Mutating a nanobody against ribonuclease P protein component 1

The target is ribonuclease P protein component 1.

Target sequence: MSITPENLVRHELIGLRVEIKKSTNSSQVGLKGVVIDESYKTLKIEVKFGEKTIPKENVIFIFTIPNGTKVQVNGKVLLGRPEDRVKKKLARW

Starting nanobody, numbered sequentially along the chain: QVQLQESGGGLVQAGGSLRLSCTTSGFRFSNSIVSWFRQAPGEEREFVGAISVGGGFTDYADSVKGRFTISRDNAKNTFYLQMNSLKTEDTAVYYCAAREGDIIVINDPGKYDYWGQGTQVTVSS

A model of the two together, with the target as the first chain:
């Protein structure tokens, strides 16, 4: 509920607005939507005409959290479920 | 060592245009963002817009969307802020700033490590 830039990596991502900034699959670049599900290695996002499953690794995401703050996130730091990510230590927040 | 230097500020009439430059050196491009911020007297620094160094992403504050455009010339290590349809409320010192990392808060000036000295833009009515 209280998602912040500081805890984003360790929280569930469902409900956040997201844009794909960079991906090894170029067809995904520029997709925008809302995260509706998450697995260890993927995010599922609801887009204008359906759902897309996006790998976390090798993707750069732009998330918008509820207060409007935009956070660029290298998807490699999102690998794993939220409960498993609680131990991650970021080089720099 | 990362260094940023703005140039191109000056006095311009409302409705006019101005292009600012931010020359960078020592900058690493992977997972990096360069942003423009501005600060009017007595106010906090305000996000203007951002460009990803490696990925083509741009974003703008609502107050400048459609009027300002950020671009880059990697061969010259230079980023540009093209400001059109200027208004008196655009008067401020404009700064470029840079951040590297896996997590970057794009529109928070307190999260940027490297800053230029600033260039004054004054828009007269």
């Amino acid at each position: 509920m209280s998602i912040t830039p500081e805890n984003l990596v360790r929280h569930e991502l469902i409900g956040l607005r997201v844009e794909i900034k960079k991906s090894t699959n170029s067809s995904q670049v520029g997709l925008k939507g809302v995260v509706i599900d998450e697995s260890y290695k993927t995010l599922k996002i609801e887009v204008k005409f359906g759902e897309k499953t996006i790998p976390k690794e090798n993707v750069i995401f732009i998330f918008t959290i509820p207060n409007g703050t935009k956070v660029q996130v290298n998807g490699k730091v999102l690998l794993g479920r939220p409960e498993d990510r609680v131990k991650k230590k970021l080089a720099r927040w | 060592q990362v260094q940023l230097q703005e140039s191109g500020g000056g006095l311009v009439q409302a409705g006019g245009s101005l292009r600012l430059s931010c020359t960078t050196s020592g900058f690493r491009f992977s997972n990096s963002i360069v942003s423009w911020f501005r600060q009017a007297p007595g106010e906090e620094r305000e996000f203007v817009g951002a460009i990803s160094v490696g990925g083509g992403f741009t974003d703008y504050a609502d107050s400048v969307k459609g009027r300002f455009t950020i671009s880059r010339d990697n061969a010259k290590n230079t980023f540009y802020l093209q400001m059109n349809s200027l208004k008196t409320e655009d008067t401020a010192v404009y700064y470029c700033a840079a951040r590297e990392g896996d997590i970057i808060v794009i529109n928070d000036p307190g999260k940027y490590d490297y800053w230029g000295q600033g260039t004054q833009v004054t828009v007269s009515s």

All structures here are computer models, and the effects on binding are predicted by scoring their interfaces, not measured.

1. The variant Asn31Val (CDR1) with Asp102Thr and Val105Leu (CDR3) is far inferior by the score to the starting design, which remains the incumbent. Nanobody Asp102 forms a salt bridge with target Lys76 and hydrogen-bonds to target Asn74, while Val105 rests against target Pro5 and Trp93. Losing the charge may matter, but the variant cannot be placed reliably, and no single mutation can be blamed.

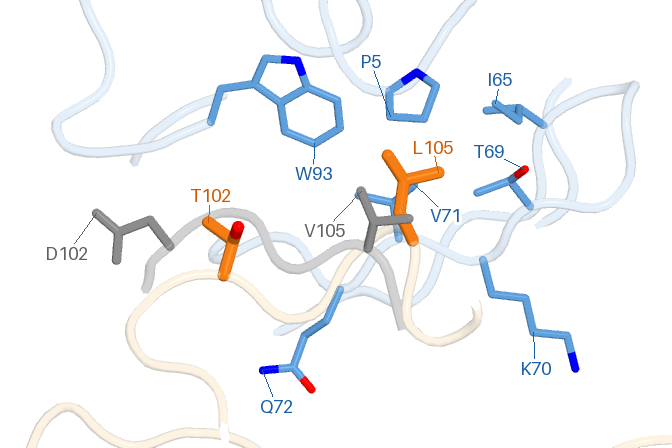
Asp102Thr and Val105Leu overlaid on the incumbent's pose near target Pro5, Gln72 and Trp93, with old side chains gray, new ones orange and target residues blue. Each close-up shows one of several predicted models, with close polar atoms joined by dashes; some don't hold up in repeat predictions, and the text doesn't count them.

2. Phe57Tyr (CDR2) with Lys111Tyr (CDR3) is predicted to destabilize the complex and is dropped. Either ring at 57 lies against target Lys21 and Ile62. Position 111 trades contact with target Trp93 for a hydrogen bond to target Glu6, and nanobody Asp59 loses its packing against target Lys70. The new bond may not repay the lost packing.

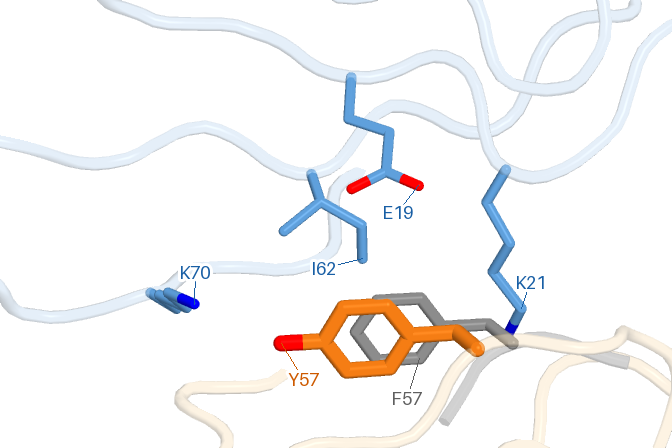
Phe57Tyr beside target Lys21, Ile62 and Lys70.

3. Combining Phe57Ser with the CDR3 mutations Arg99Leu and Asp102Asn is predicted to destabilize the complex greatly, so the incumbent stays. The mutations remove the ring beside target Ile62, the arginine that hydrogen-bonds to the backbone of target Trp93, and the charge facing target Lys76. The model finds no dependable binding mode, and these losses cannot be separated.

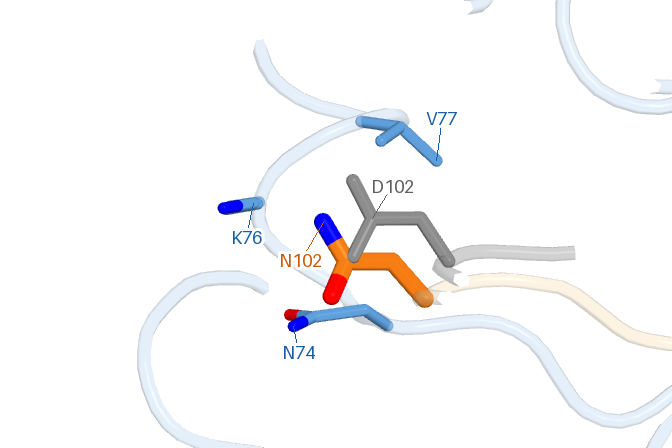
Asp102Asn overlaid on the incumbent's pose near target Asn74, Lys76 and Val77.

4. Asn31Asp with the CDR2 mutations Ser52Asp and Gly56Ser is superior by the score and becomes the incumbent. Asp52 keeps serine's contact with target Lys21 and adds a salt bridge. Position 31, previously marginal, hydrogen-bonds through its backbone to target Gln72, while Ser56 only grazes Lys21. Nanobody Lys111 also pairs with target Glu6. Better charge matching plausibly outweighs the CDR3 contacts lost with target Asn74 and Trp93.

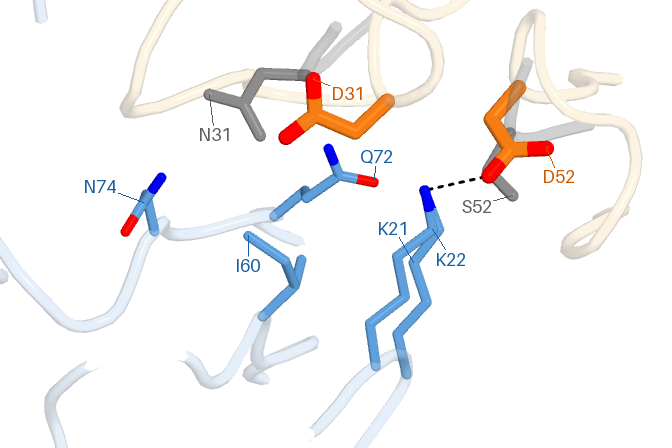
Asn31Asp and Ser52Asp near target Lys21, Lys22 and Gln72.

5. The CDR3 pair Ile103Leu and Asn107Pro is far inferior by the score and is discarded. Ile103 nestles among target Val9, Val77, Leu90 and Trp93, whereas Asn107 merely brushes the target strand at Gly68 to Lys70. Leucine's different branching or proline's backbone constraint could disturb the loop, but the variant's placement is too uncertain to tell.

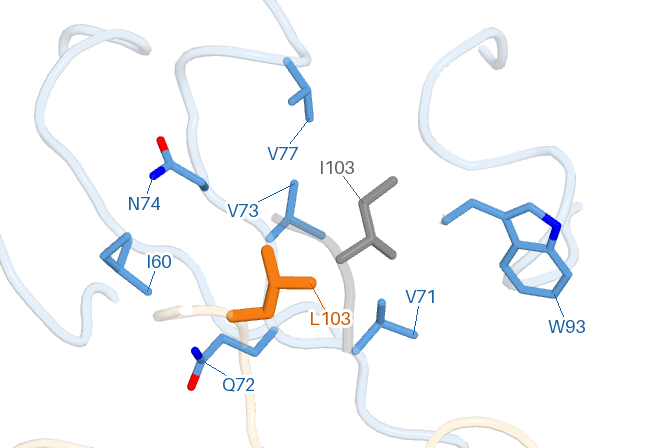
Ile103Leu overlaid on the incumbent's pose among target Val73, Val77 and Trp93.

6. Phe29Ser in CDR1 is predicted to stabilize the complex and is carried forward. Neither side chain makes lasting contact with the target. Nearby Asp31, however, gains a salt bridge to target Lys22 and packing against target Ile60. The effect appears indirect: removing a bulky ring may let the loop settle differently.

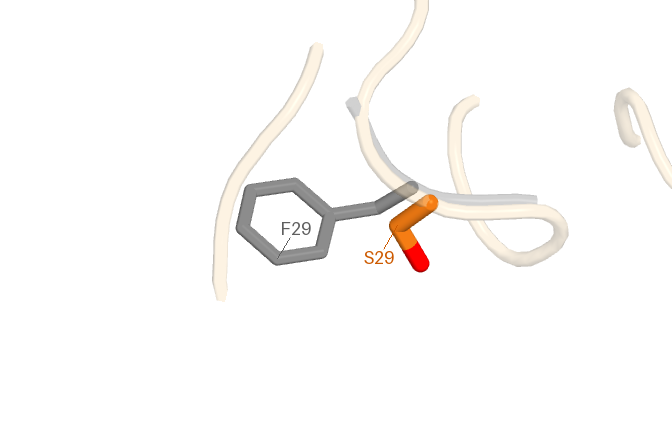
Phe29Ser, with no target residue close enough to be drawn.

7. The reversion Asp52Ser is inferior by the score, so aspartate stays. Serine loses both the salt bridge and the packing with target Lys21. This isolated change suggests that Asp52 contributed to the gain in variant 4.

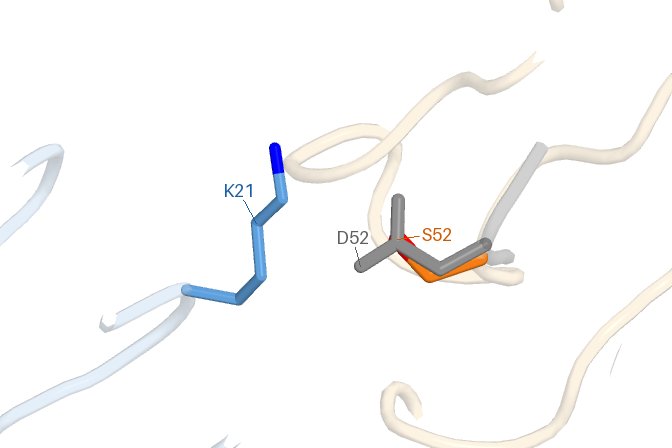
Asp52Ser beside target Lys21.

8. Together, the reversions Asp31Asn, Asp52Ser and Ser56Gly are predicted to destabilize the complex and are not kept. Asn31 still contacts target Ile60 and Gln72, but the salt bridges to target Lys21 and Lys22 disappear. These neighboring lysines seem to favor acidic partners.

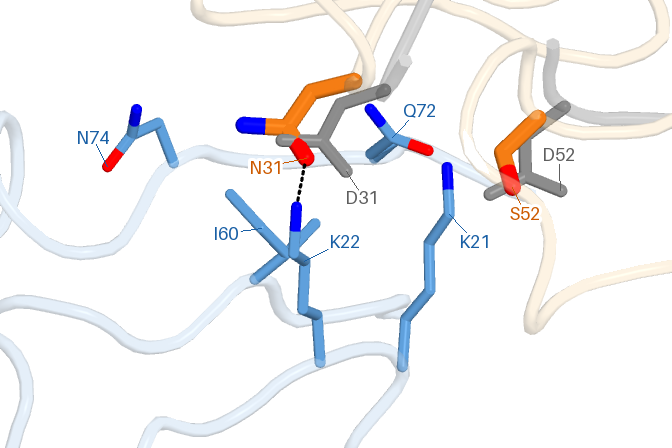
Asp31Asn and Asp52Ser near target Lys21, Lys22, Ile60 and Gln72.

9. Asp102His is predicted to destabilize the complex severely and is rejected. Aspartate combines its salt bridge to target Lys76 with a backbone hydrogen bond to target Asn74 and packing against target Val77. With the larger, mostly neutral histidine, no reliable arrangement emerges. The threonine and asparagine variants also lacked this charge, consistent with a need for the carboxylate.

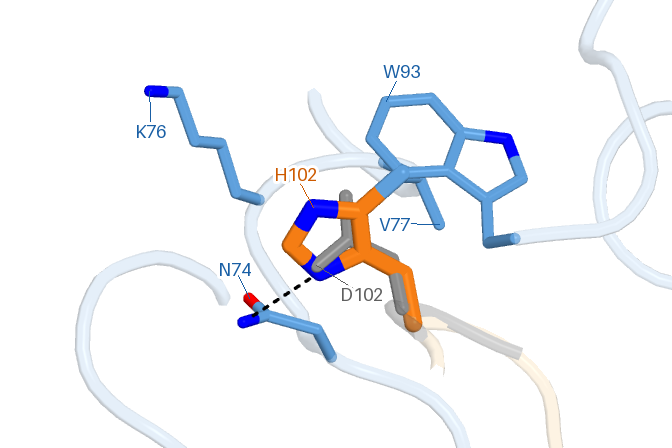
Asp102His near target Asn74, Lys76 and Val77.

10. Pairing Asp31Asn with Lys111Tyr is inferior by the score, leaving the incumbent in place. Both positions exchange a salt bridge for a hydrogen bond, 31 with target Lys22 and 111 with target Glu6. Tyr111 adds packing against target Trp93, nanobody Asp52 reaches Lys22, and Asn107 bonds to the target backbone, but these gains apparently fall short.

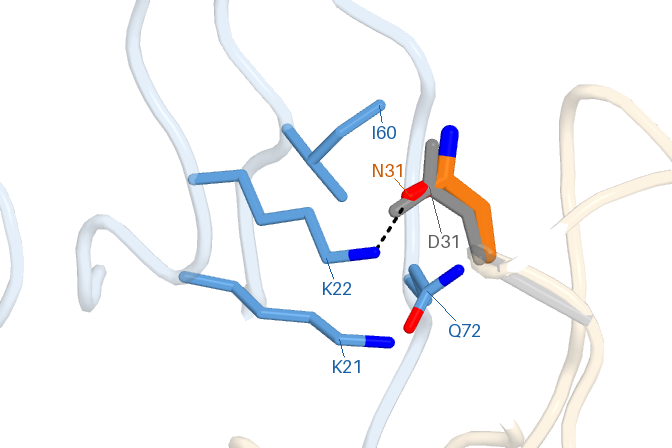
Asp31Asn near target Lys22, Ile60 and Gln72.

11. Phe57Tyr with Lys111Tyr, applied to the present incumbent, is predicted to stabilize the complex, and both are adopted. Position 57 keeps its contacts. Tyr111 replaces the salt bridge to target Glu6 with a hydrogen bond and lies against target Pro5, Glu6 and Trp93. Nanobody Asn107 gains hydrogen bonds to the backbone of target Gly68 and Lys70, although Ile103 leaves target Val77. Tyr111 lacked this packing in variant 2, which may explain why identical mutations fare differently in different backgrounds.

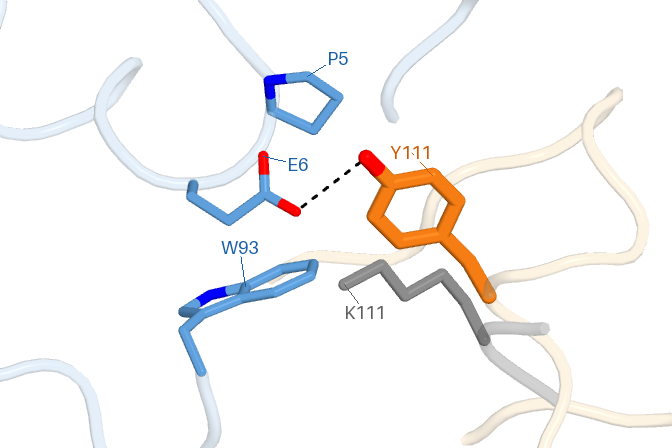
Lys111Tyr beside target Pro5, Glu6 and Trp93.

12. Ser56Gly, Ile103Val and Tyr111Trp make a variant that is inferior by the score and is set aside. The shorter Val103 touches target Val73 instead of Val9, Leu90 and Trp93. Trp111 loses the hydrogen bond to target Glu6 and the contact with Trp93, and nanobody Asp31 also sheds contacts. Despite gains elsewhere, poorer coverage of the hydrophobic patch is a plausible cost.

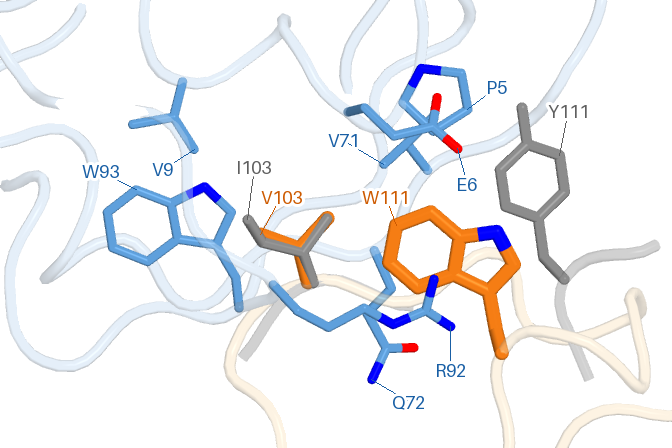
Ile103Val and Tyr111Trp near target Pro5, Glu6, Val9 and Trp93.

13. Ile106His and Asn107Ser in CDR3 are predicted to destabilize the complex greatly, and neither is retained. Ile106 lies across target Ile62, Lys70 and Gln72 and pairs backbone to backbone with Lys70. Histidine offers only a hydrogen bond to Gln72, and Ser107 loses asparagine's bonds to the target backbone. The nanobody shifts and its salt bridges to target Lys21 break, suggesting that this segment positions the other loops.

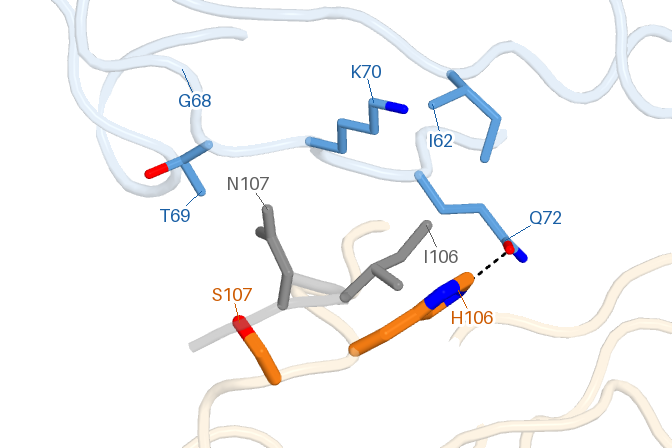
Ile106His and Asn107Ser near target Ile62, Gly68, Lys70 and Gln72.

14. Asp52Gly, Ser56Gly and Arg99Gln leave the score essentially unchanged, and the incumbent stands. Target Lys21 loses its salt bridges to nanobody Asp31 and Asp52, while position 99 gives up only faint contacts. New packing of Ile104 against target Gln72 and Val105 against target Trp93 may compensate. Asp52 thus looks helpful but not indispensable.

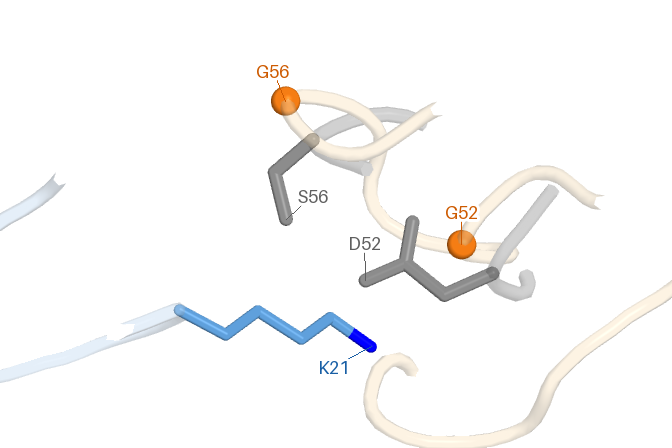
Asp52Gly and Ser56Gly beside target Lys21.

15. Ser32Ala (CDR1) with Arg99Met and Tyr112Ala (CDR3) is superior by the score and replaces the incumbent. Where Arg99 only skimmed target Arg92 and Trp93, Met99 settles against both. A flexible, uncharged side chain plausibly suits this surface by avoiding repulsion from Arg92. Positions 32 and 112 make no lasting target contact before or after, but may contribute indirectly.

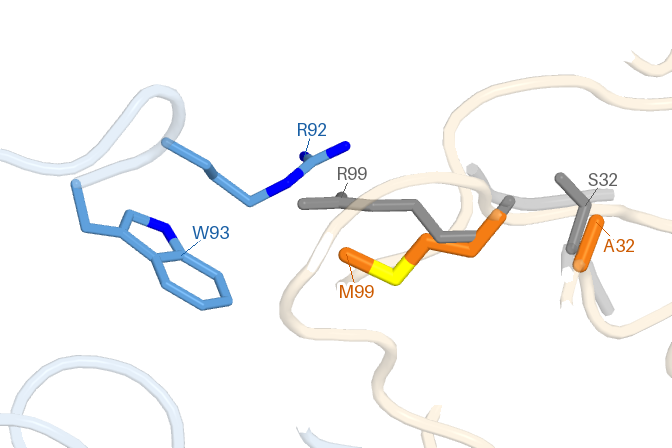
Arg99Met and Ser32Ala, shown with target Arg92 and Trp93.

16. Tyr111Arg is predicted to destabilize the complex, so tyrosine remains. Arginine forms a salt bridge with target Glu6 but gives up the ring's packing against target Pro5, Glu6 and Trp93. Here, covering that surface seems worth more than pairing charges.

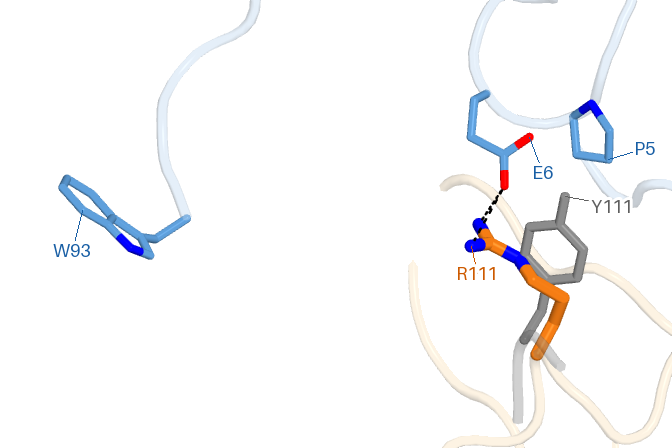
Tyr111Arg beside target Pro5, Glu6 and Trp93.

17. Met99Asp with Asn107Tyr is far inferior by the score and is dropped. Despite its complementary charge, Asp99 does not engage target Arg92, and methionine's packing vanishes. Tyr107 touches target Lys70 but loses the hydrogen bonds to the target backbone. Nanobody Asp52 also switches from target Lys21 to Lys22. Either mutation could be responsible.

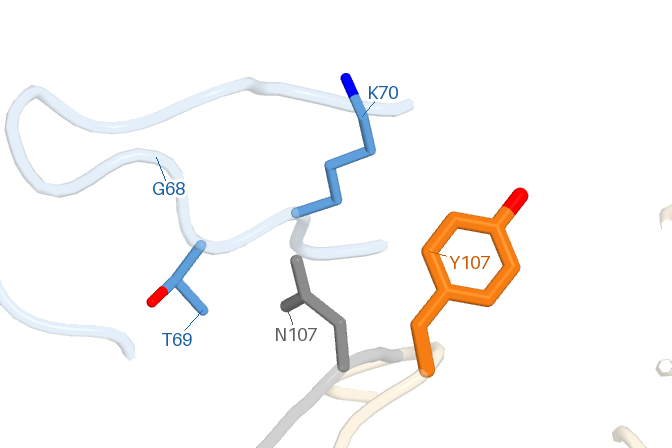
Asn107Tyr beside target Gly68, Thr69 and Lys70.

The best design is variant 15, far superior by the score to the start and with a confidently modelled interface. It carries Phe29Ser, Asn31Asp, Ser32Ala, Ser52Asp, Gly56Ser, Phe57Tyr, Arg99Met, Lys111Tyr and Tyr112Ala.

Final sequence: QVQLQESGGGLVQAGGSLRLSCTTSGFRSSDAIVSWFRQAPGEEREFVGAIDVGGSYTDYADSVKGRFTISRDNAKNTFYLQMNSLKTEDTAVYYCAAMEGDIIVINDPGYADYWGQGTQVTVSS

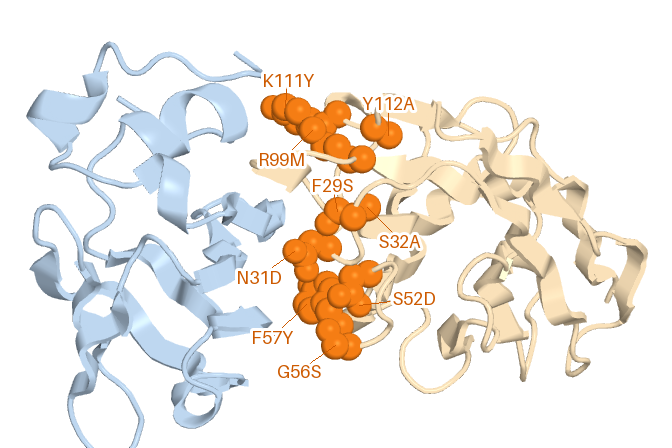
The final complex, with the target pale blue, the nanobody pale orange and side chains that differ from the start as orange spheres.

The predictions favor a CDR3 that pairs its backbone with the target strand from Lys70 to Asn74. Along it, they favor aspartate at 102 facing target Lys76, isoleucines at 103 and 106 on hydrophobic target surfaces, and asparagine at 107 bonding to the target backbone. Every variant altering these positions is inferior by the score, although only 102 is tested alone.

Around target Trp93, the models prefer methionine at 99 and a tyrosine at 111 that both packs and hydrogen-bonds to target Glu6. Near target Lys21 and Lys22, they prefer aspartates at 31 and 52 and an aromatic ring at 57, apparently helped by a small residue at 29. They argue against removing the charge at 102, shortening or polarizing the isoleucines, and trading packing for charge at 99 or 111.